The target is a nuclear transport factor 2 family protein from Variovorax.

Target sequence: MLPVHVVQRQFEAYNAHDLSAFLETYAENAELYRAPSTEPVASGKAAISELYATKVFAVKSHRAELLSRMVCGTKVVDHERVFGLRERPFEVVAVYHMANGLIERVWIFPEE

Starting minibinder sequence: MKIEELSDRDLFLFESAIRFITNGSDEARKAFEPAYRTVRKRYSPDSVLYIAMKFVYKAYFKN

This is the structural model for those sequences.
Amino acid sequence: MLPVHVVQRQFEAYNAHDLSAFLETYAENAELYRAPSTEPVASGKAAISELYATKVFAVKSHRAELLSRMVCGTKVVDHERVFGLRERPFEVVAVYHMANGLIERVWIFPEE
Amino acid sequence: MKIEELSDRDLFLFESAIRFITNGSDEARKAFEPAYRTVRKRYSPDSVLYIAMKFVYKAYFKN
Repeated sequence: MLPVHVVQRQFEAYNAHDLSAFLETYAENAELYRAPSTEPVASGKAAISELYATKVFAVKSHRAELLSRMVCGTKVVDHERVFGLRERPFEVVAVYHMANGLIERVWIFPEE
Repeated sequence: MKIEELSDRDLFLFESAIRFITNGSDEARKAFEPAYRTVRKRYSPDSVLYIAMKFVYKAYFKN
């Protein structure tokens, strides 16, 4: 499966409020980074599950709008606008690294 | 929504950002800065490459 198709599946699951389908796109050893920290904010699929369950999927109004995307080998880069998680919508860039048909690493770069 | 496949030049420029994100070394930093400068001169501010490199730059170079 192409990297872009896996990331698109994750994006769709996010907006469908389907945490189980969202997590299916992640490797068991996946790591999530949030700039400017150089340490993972979540290491392993269980930790990613807990973070998204509590910070994102618990918010019934959450959704993301995909503004643009580029594909670069095993990497996919999404520029998104995110709604529901803050008082105002905000933009992020998410860089996804694919390995073995799954998301193995994500770097999140929020606008602020 | 635009989905873009990178040209060889775009890929070269963006790989400096990938190396910096994954490595963090002074060498990777020194490679990223001129690549970002090139993107700022040659690409639309609305392009995904410009936006991605801008967000990376803001995260690590504005402090």

All structures and binding outcomes here are computational predictions, plausible estimates from a model rather than experimental measurements.

## Candidate 1

I21Y+L49Q+F55H was expected to be a much weaker binder than the starting design. The model could not place it reliably. Originally, I21 had rested against the target's W107 and F109, L49 against its M70, and F55 across E91–V93 and F109–E111. All three swaps added polarity to largely hydrophobic contacts, a plausible shared cause.

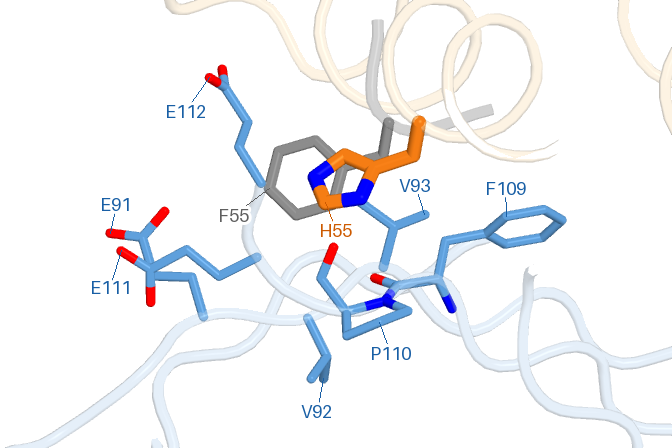
F55H near target residues E91–V93 and F109–E112, with the old side chain gray, the new one orange and the target's residues blue. Only one of the repeated predictions is pictured each time, with dashes for its possible hydrogen bonds; some don't hold up in repeat predictions, and the text doesn't count them.

## Candidate 2

K2H+L49K+K58L gave a weaker predicted binder than the start. The backbone hydrogen bond from position 2 to the target's R69 disappeared, as did the faint touch between position 58 and the target's E111. K49 still reached the target's M70, though a charged residue may suit that neighbor less well than leucine.

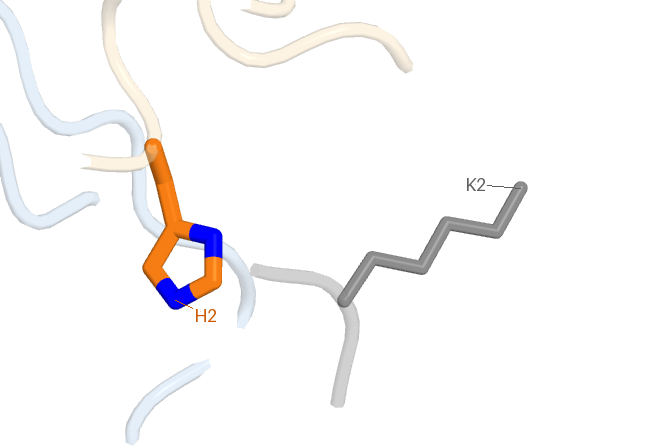
K2H, with the old binder laid onto the new pose and no target residue close enough to draw.

## Candidate 3

T22E+A59R was expected to be a stronger binder and became the current lead. E22 kept threonine's contact with the target's W107 and added a salt bridge to its K75. In helix 3, A59 had touched only the target's F109. The longer arginine also reached A35 and E112 and hydrogen-bonded to the backbone of P110 and E111. Either set of new polar contacts could have helped.

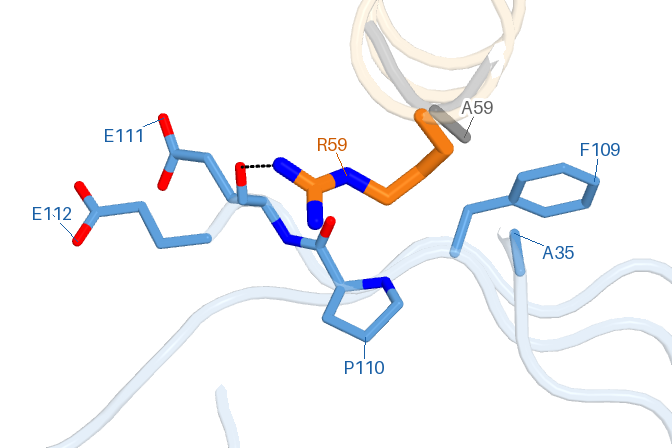
A59R with target residues A35 and F109–E112.

## Candidate 4

With L6M+F55L, the prediction was for a much weaker binder than the current lead. No dependable pose emerged. L6, in the N-terminal loop, had lain against the target's M70 and C72. Both swaps stayed hydrophobic, so shape may have mattered: leucine lacks the broad, flat face of F55.

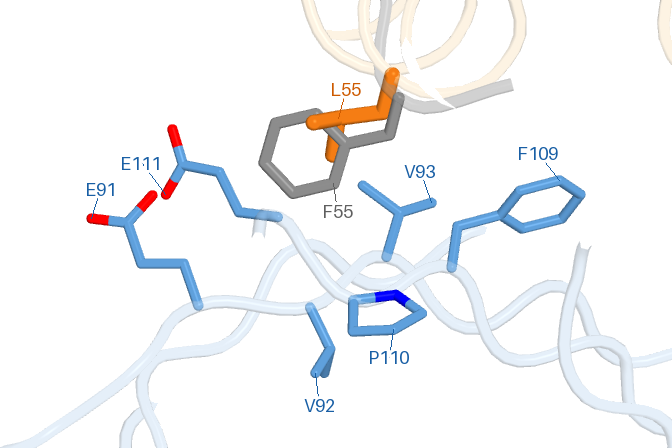
F55L with target residues E91–V93 and F109–E111.

## Candidate 5

E4Q+I51S was also expected to bind much more weakly. Its placement on the target was uncertain. E4 had formed backbone hydrogen bonds with the target's R69 and V71, which glutamine could in principle keep. Serine removed most of the hydrophobic side chain that met the target's H79, but its share of the loss was not isolated.

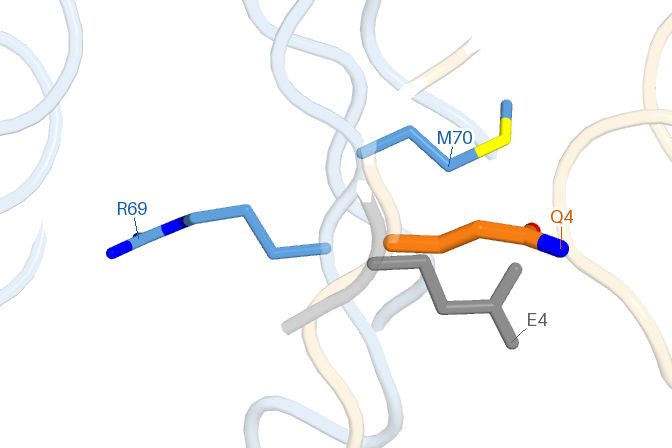
E4Q with target residues R69 and M70.

## Candidate 6

A weaker binder was predicted for F14M+F55M+R59I. In helix 1, F14 had covered the target's M70, C72 and V77, whereas methionine reached only M70. M55 no longer met the target's P110 and E111, and I59 could not make arginine's hydrogen bonds to them. Reduced coverage at both sites probably contributed.

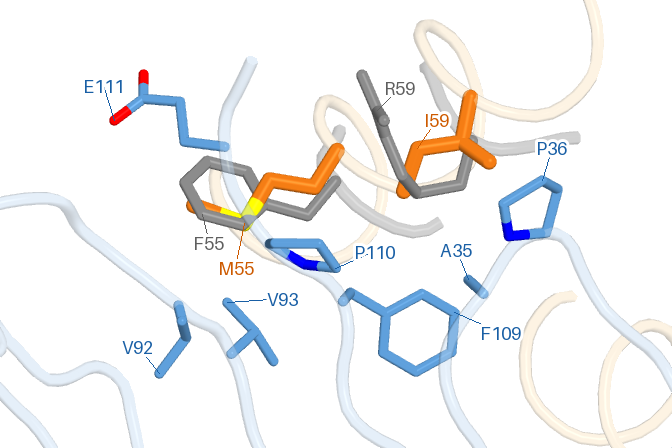
F55M+R59I with target residues A35, P36, V92, V93 and F109–E111.

## Candidate 7

I18M+K58N was expected to be a much stronger binder, and both swaps were carried forward. I18 had touched the target's K75, and the longer, flexible methionine also reached V95, perhaps filling the interface better. N58 gave up lysine's hydrogen bond to the backbone of the target's E111. Nearby, the binder's R59 left the target's F109, while R59 and Y60 gained hydrogen bonds to the backbone of its A35 and S37, respectively.

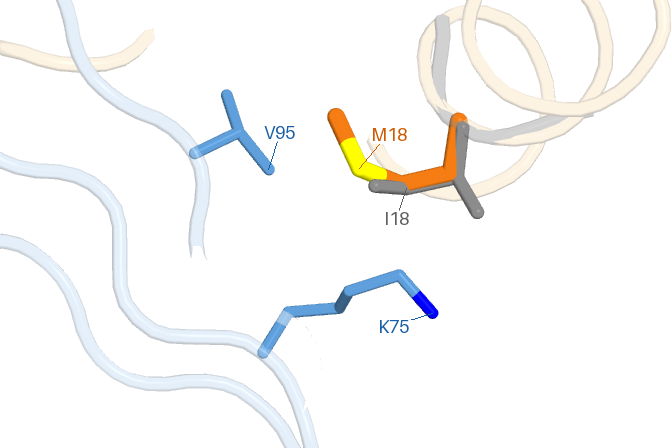
I18M with target residues K75 and V95.

## Candidate 8

E22D+F55N came out as a much weaker predicted binder than the current lead. The model found no convincing arrangement. Aspartate kept the charge of E22 but may have been too short to reach the target's K75. Asparagine put a small polar group where an aromatic ring had covered the target's V93 and F109.

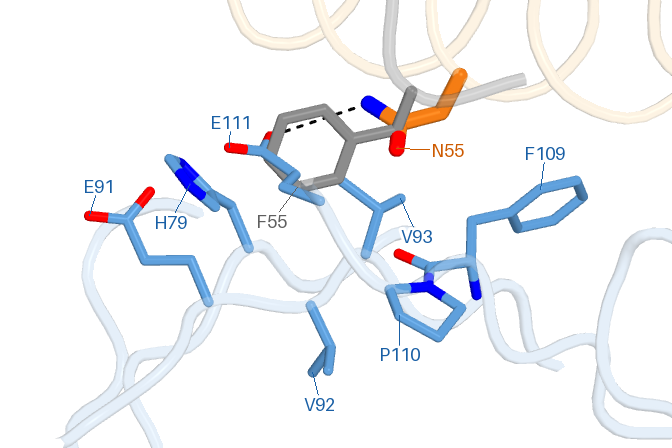
F55N with target residues H79, E91–V93 and F109–E111.

## Candidate 9

For E22L+L49R, the expectation was again a much weaker binder. There was no trustworthy pose to inspect. Leucine could not form the salt bridge with the target's K75, and arginine replaced a hydrophobic neighbor of its M70 with a charged one. Either could have been costly.

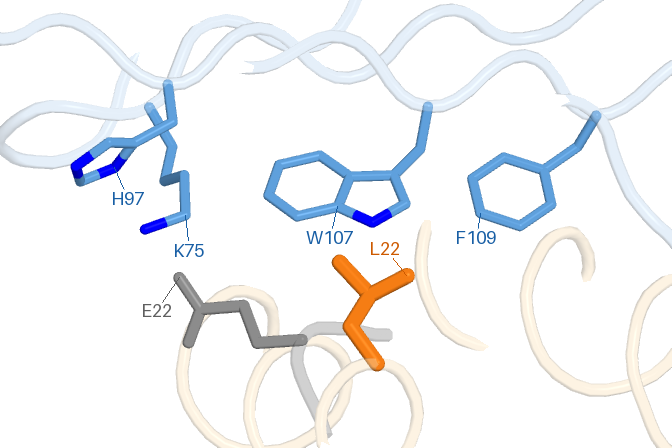
E22L laid onto the earlier design's pose, with target residues K75, H97, W107 and F109.

## Candidate 10

E4L+L6A+I51L was predicted to bind much more weakly. The contacts did not readily explain this. L4 and A6 both made backbone hydrogen bonds with the target's R69–V71 strand, and L51 still met its H79. Elsewhere, gains were mixed with losses, including the bond from the binder's Y60 to the target's S37.

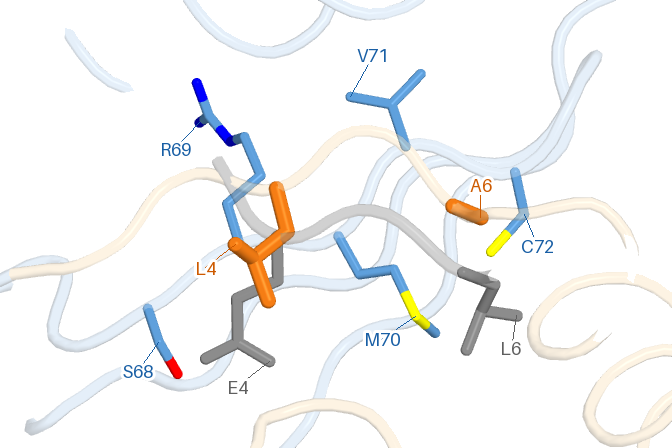
E4L+L6A with target residues S68–C72.

## Candidate 11

E22Q+Y60L yielded a much weaker binder in the prediction. Neutral Q22 stayed against the target's W107 but lost the salt bridge to K75. Y60 had touched the target's A35, P36 and F109 and hydrogen-bonded to the backbone of S37. Leucine kept only F109. Both the charge pair and the hold on that loop may have mattered.

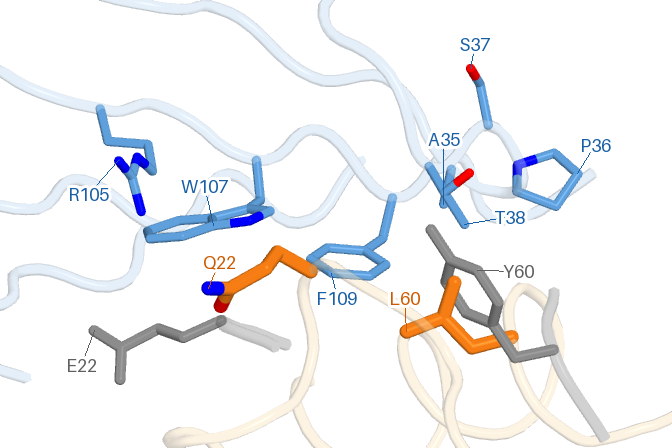
E22Q+Y60L with target residues A35–T38, R105, W107 and F109.

## Candidate 12

L6F+I21F was expected to be a much weaker binder. F6 still met the target's M70, and F21 its W107 and F109, although the backbone hydrogen bond from position 21 to W107 was gone. The binder's V48 also lost the target's V77. The rings reached no new partners and may have been too bulky.

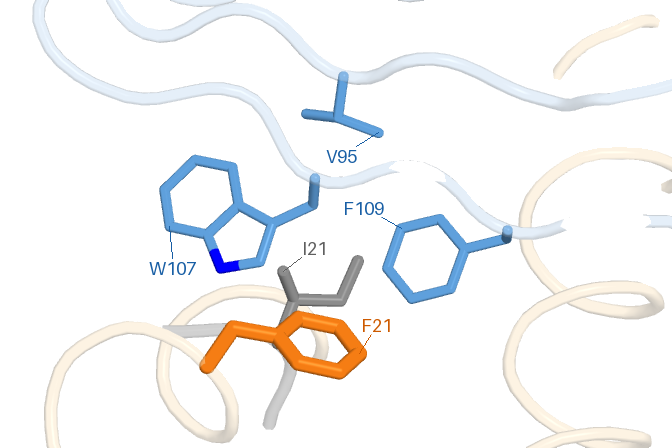
I21F with target residues V95, W107 and F109.

## Candidate 13

M1V+I21V+A52L was modelled as a much stronger binder and became the current lead. A52 had touched only the target's V93, whereas leucine also reached V77, V95 and F109, plausibly filling a hydrophobic gap. V1 extended methionine's contact with the target's L66 to L67 and S68. V21 stayed against the target's W107 and F109 without the backbone hydrogen bond, suggesting that bond was dispensable. No swap was tested alone.

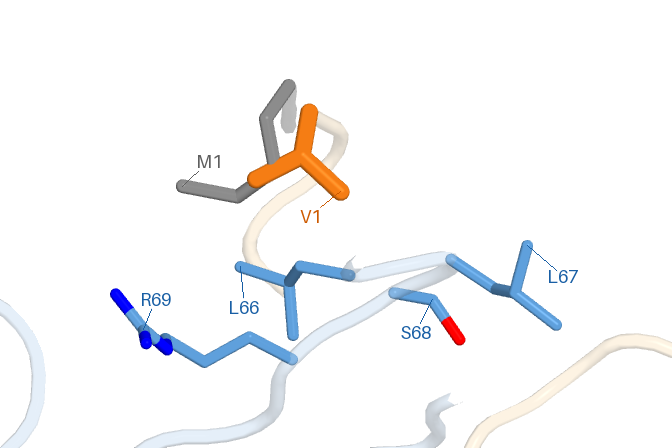
M1V with target residues L66–R69.

## Candidate 14

Relative to the current lead, E4A+E5R was expected to be a weaker binder. E4 had touched the target's M70 and made backbone hydrogen bonds to R69 and V71, while E5 had grazed V71. Neither replacement held a lasting contact. Side chains in this loop may therefore influence how its backbone lies along the target's strand.

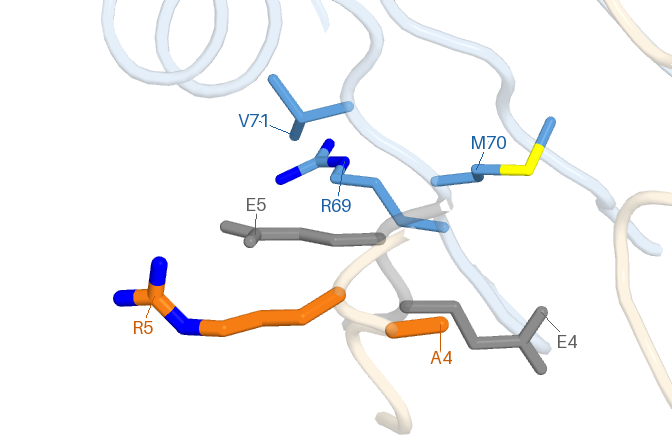
E4A+E5R with target residues R69–V71.

## Candidate 15

E4T+F20L also gave a weaker predicted binder. T4 preserved the backbone bonds but lost the target's M70, and position 20 had no stable target contact before or after. Farther away, the binder's E22 lost its salt bridge, and R59 and Y60 lost their hydrogen bonds to the target's A35 and S37. This suggested a small shift of the whole binder.

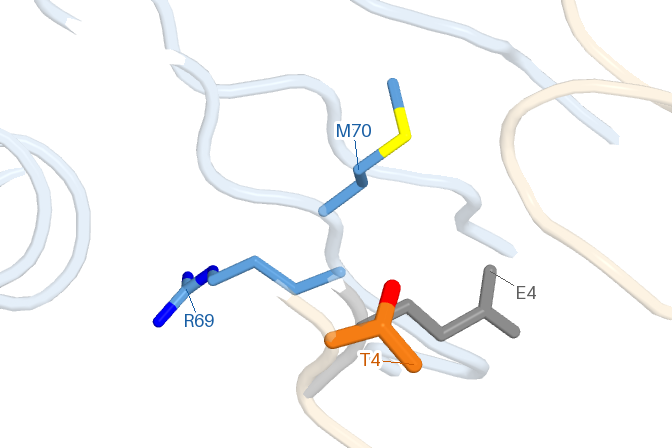
E4T with target residues R69 and M70.

## Candidate 16

The model expected I51A+F55I to be a much weaker binder. A51 only brushed the target's H79, where isoleucine had sat firmly. I55 retained the target's V93, F109 and E111 but lost E91, V92 and P110. Shrinking these neighbors on helix 3 probably left the surface poorly covered.

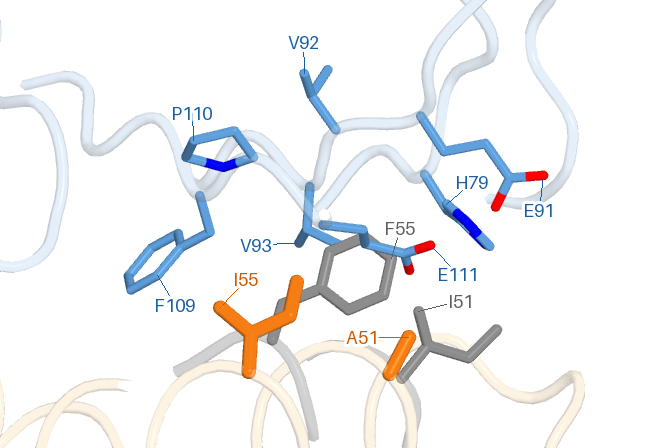
I51A+F55I with target residues H79, E91–V93 and F109–E111.

## Candidate 17

L11F+F14R+Y60M was expected to bind more weakly. F11 lost leucine's marginal contact with the target's C72. F14 had spanned the target's M70, C72, K75 and V77, but arginine kept only C72, consistent with a poor fit for charge on this mostly hydrophobic patch. M60 retained tyrosine's nonpolar contacts but not its hydrogen bond to the target's S37.

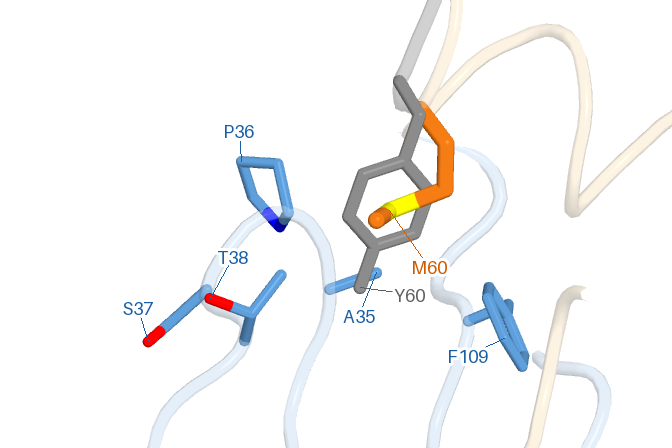
Y60M with target residues A35–T38 and F109.

## Candidate 18

V1L+M18Q made for a weaker predicted binder. L1 kept the target's L66 and S68 but lost L67. M18 had reached the target's K75, V95 and W107, whereas glutamine held only K75. Its polar tip probably suited the hydrophobic partners less well.

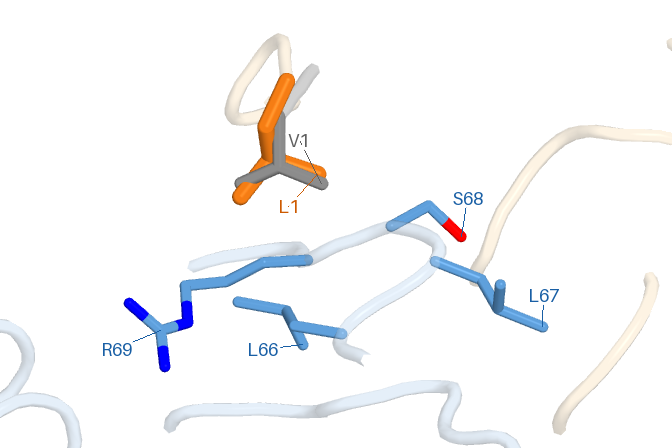
V1L with target residues L66–R69.

## What the predictions favor

The best design was candidate 13, which carried M1V+I18M+I21V+T22E+A52L+K58N+A59R. It was expected to be a much stronger binder than the start, and its interface was modelled with confidence.

Final sequence: VKIEELSDRDLFLFESAMRFVENGSDEARKAFEPAYRTVRKRYSPDSVLYILMKFVYNRYFKN

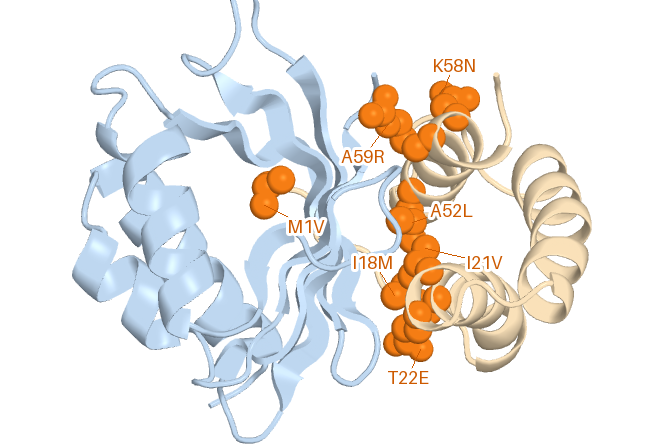
The whole final complex, with the target pale blue, the binder pale orange and side chains that differ from the start shown as orange spheres.

The predictions favored close hydrophobic coverage of the target's sheet. On helix 3, that meant V48 against the target's S68–M70 and V77, I51 against H79, L52 across V77, V93, V95 and F109, and aromatic F55 over E91–V93 and F109–E111. Helix 1 supplied aromatic F14 near the target's M70 and C72, flexible M18 reaching V95 and W107, and compact V21 against W107 and F109.

Around this core, the predictions favored an acidic E22 long enough to pair with the target's K75, and R59 and Y60 hydrogen-bonding to the backbone of its A35–S37 loop. At the N-terminus, they favored V1 beside the target's L66–S68, with K2 and E4 making backbone bonds along its R69–V71 strand.

Swaps to avoid, judging by the predictions, were polar or charged residues at binder positions 14, 18 and 49, aromatic rings at 21, and replacements for E4, L6, E22, I51, F55 or Y60. Every candidate that replaced F55 was expected to be a weaker binder. Because swaps always came in groups, each of these preferences remains an inference.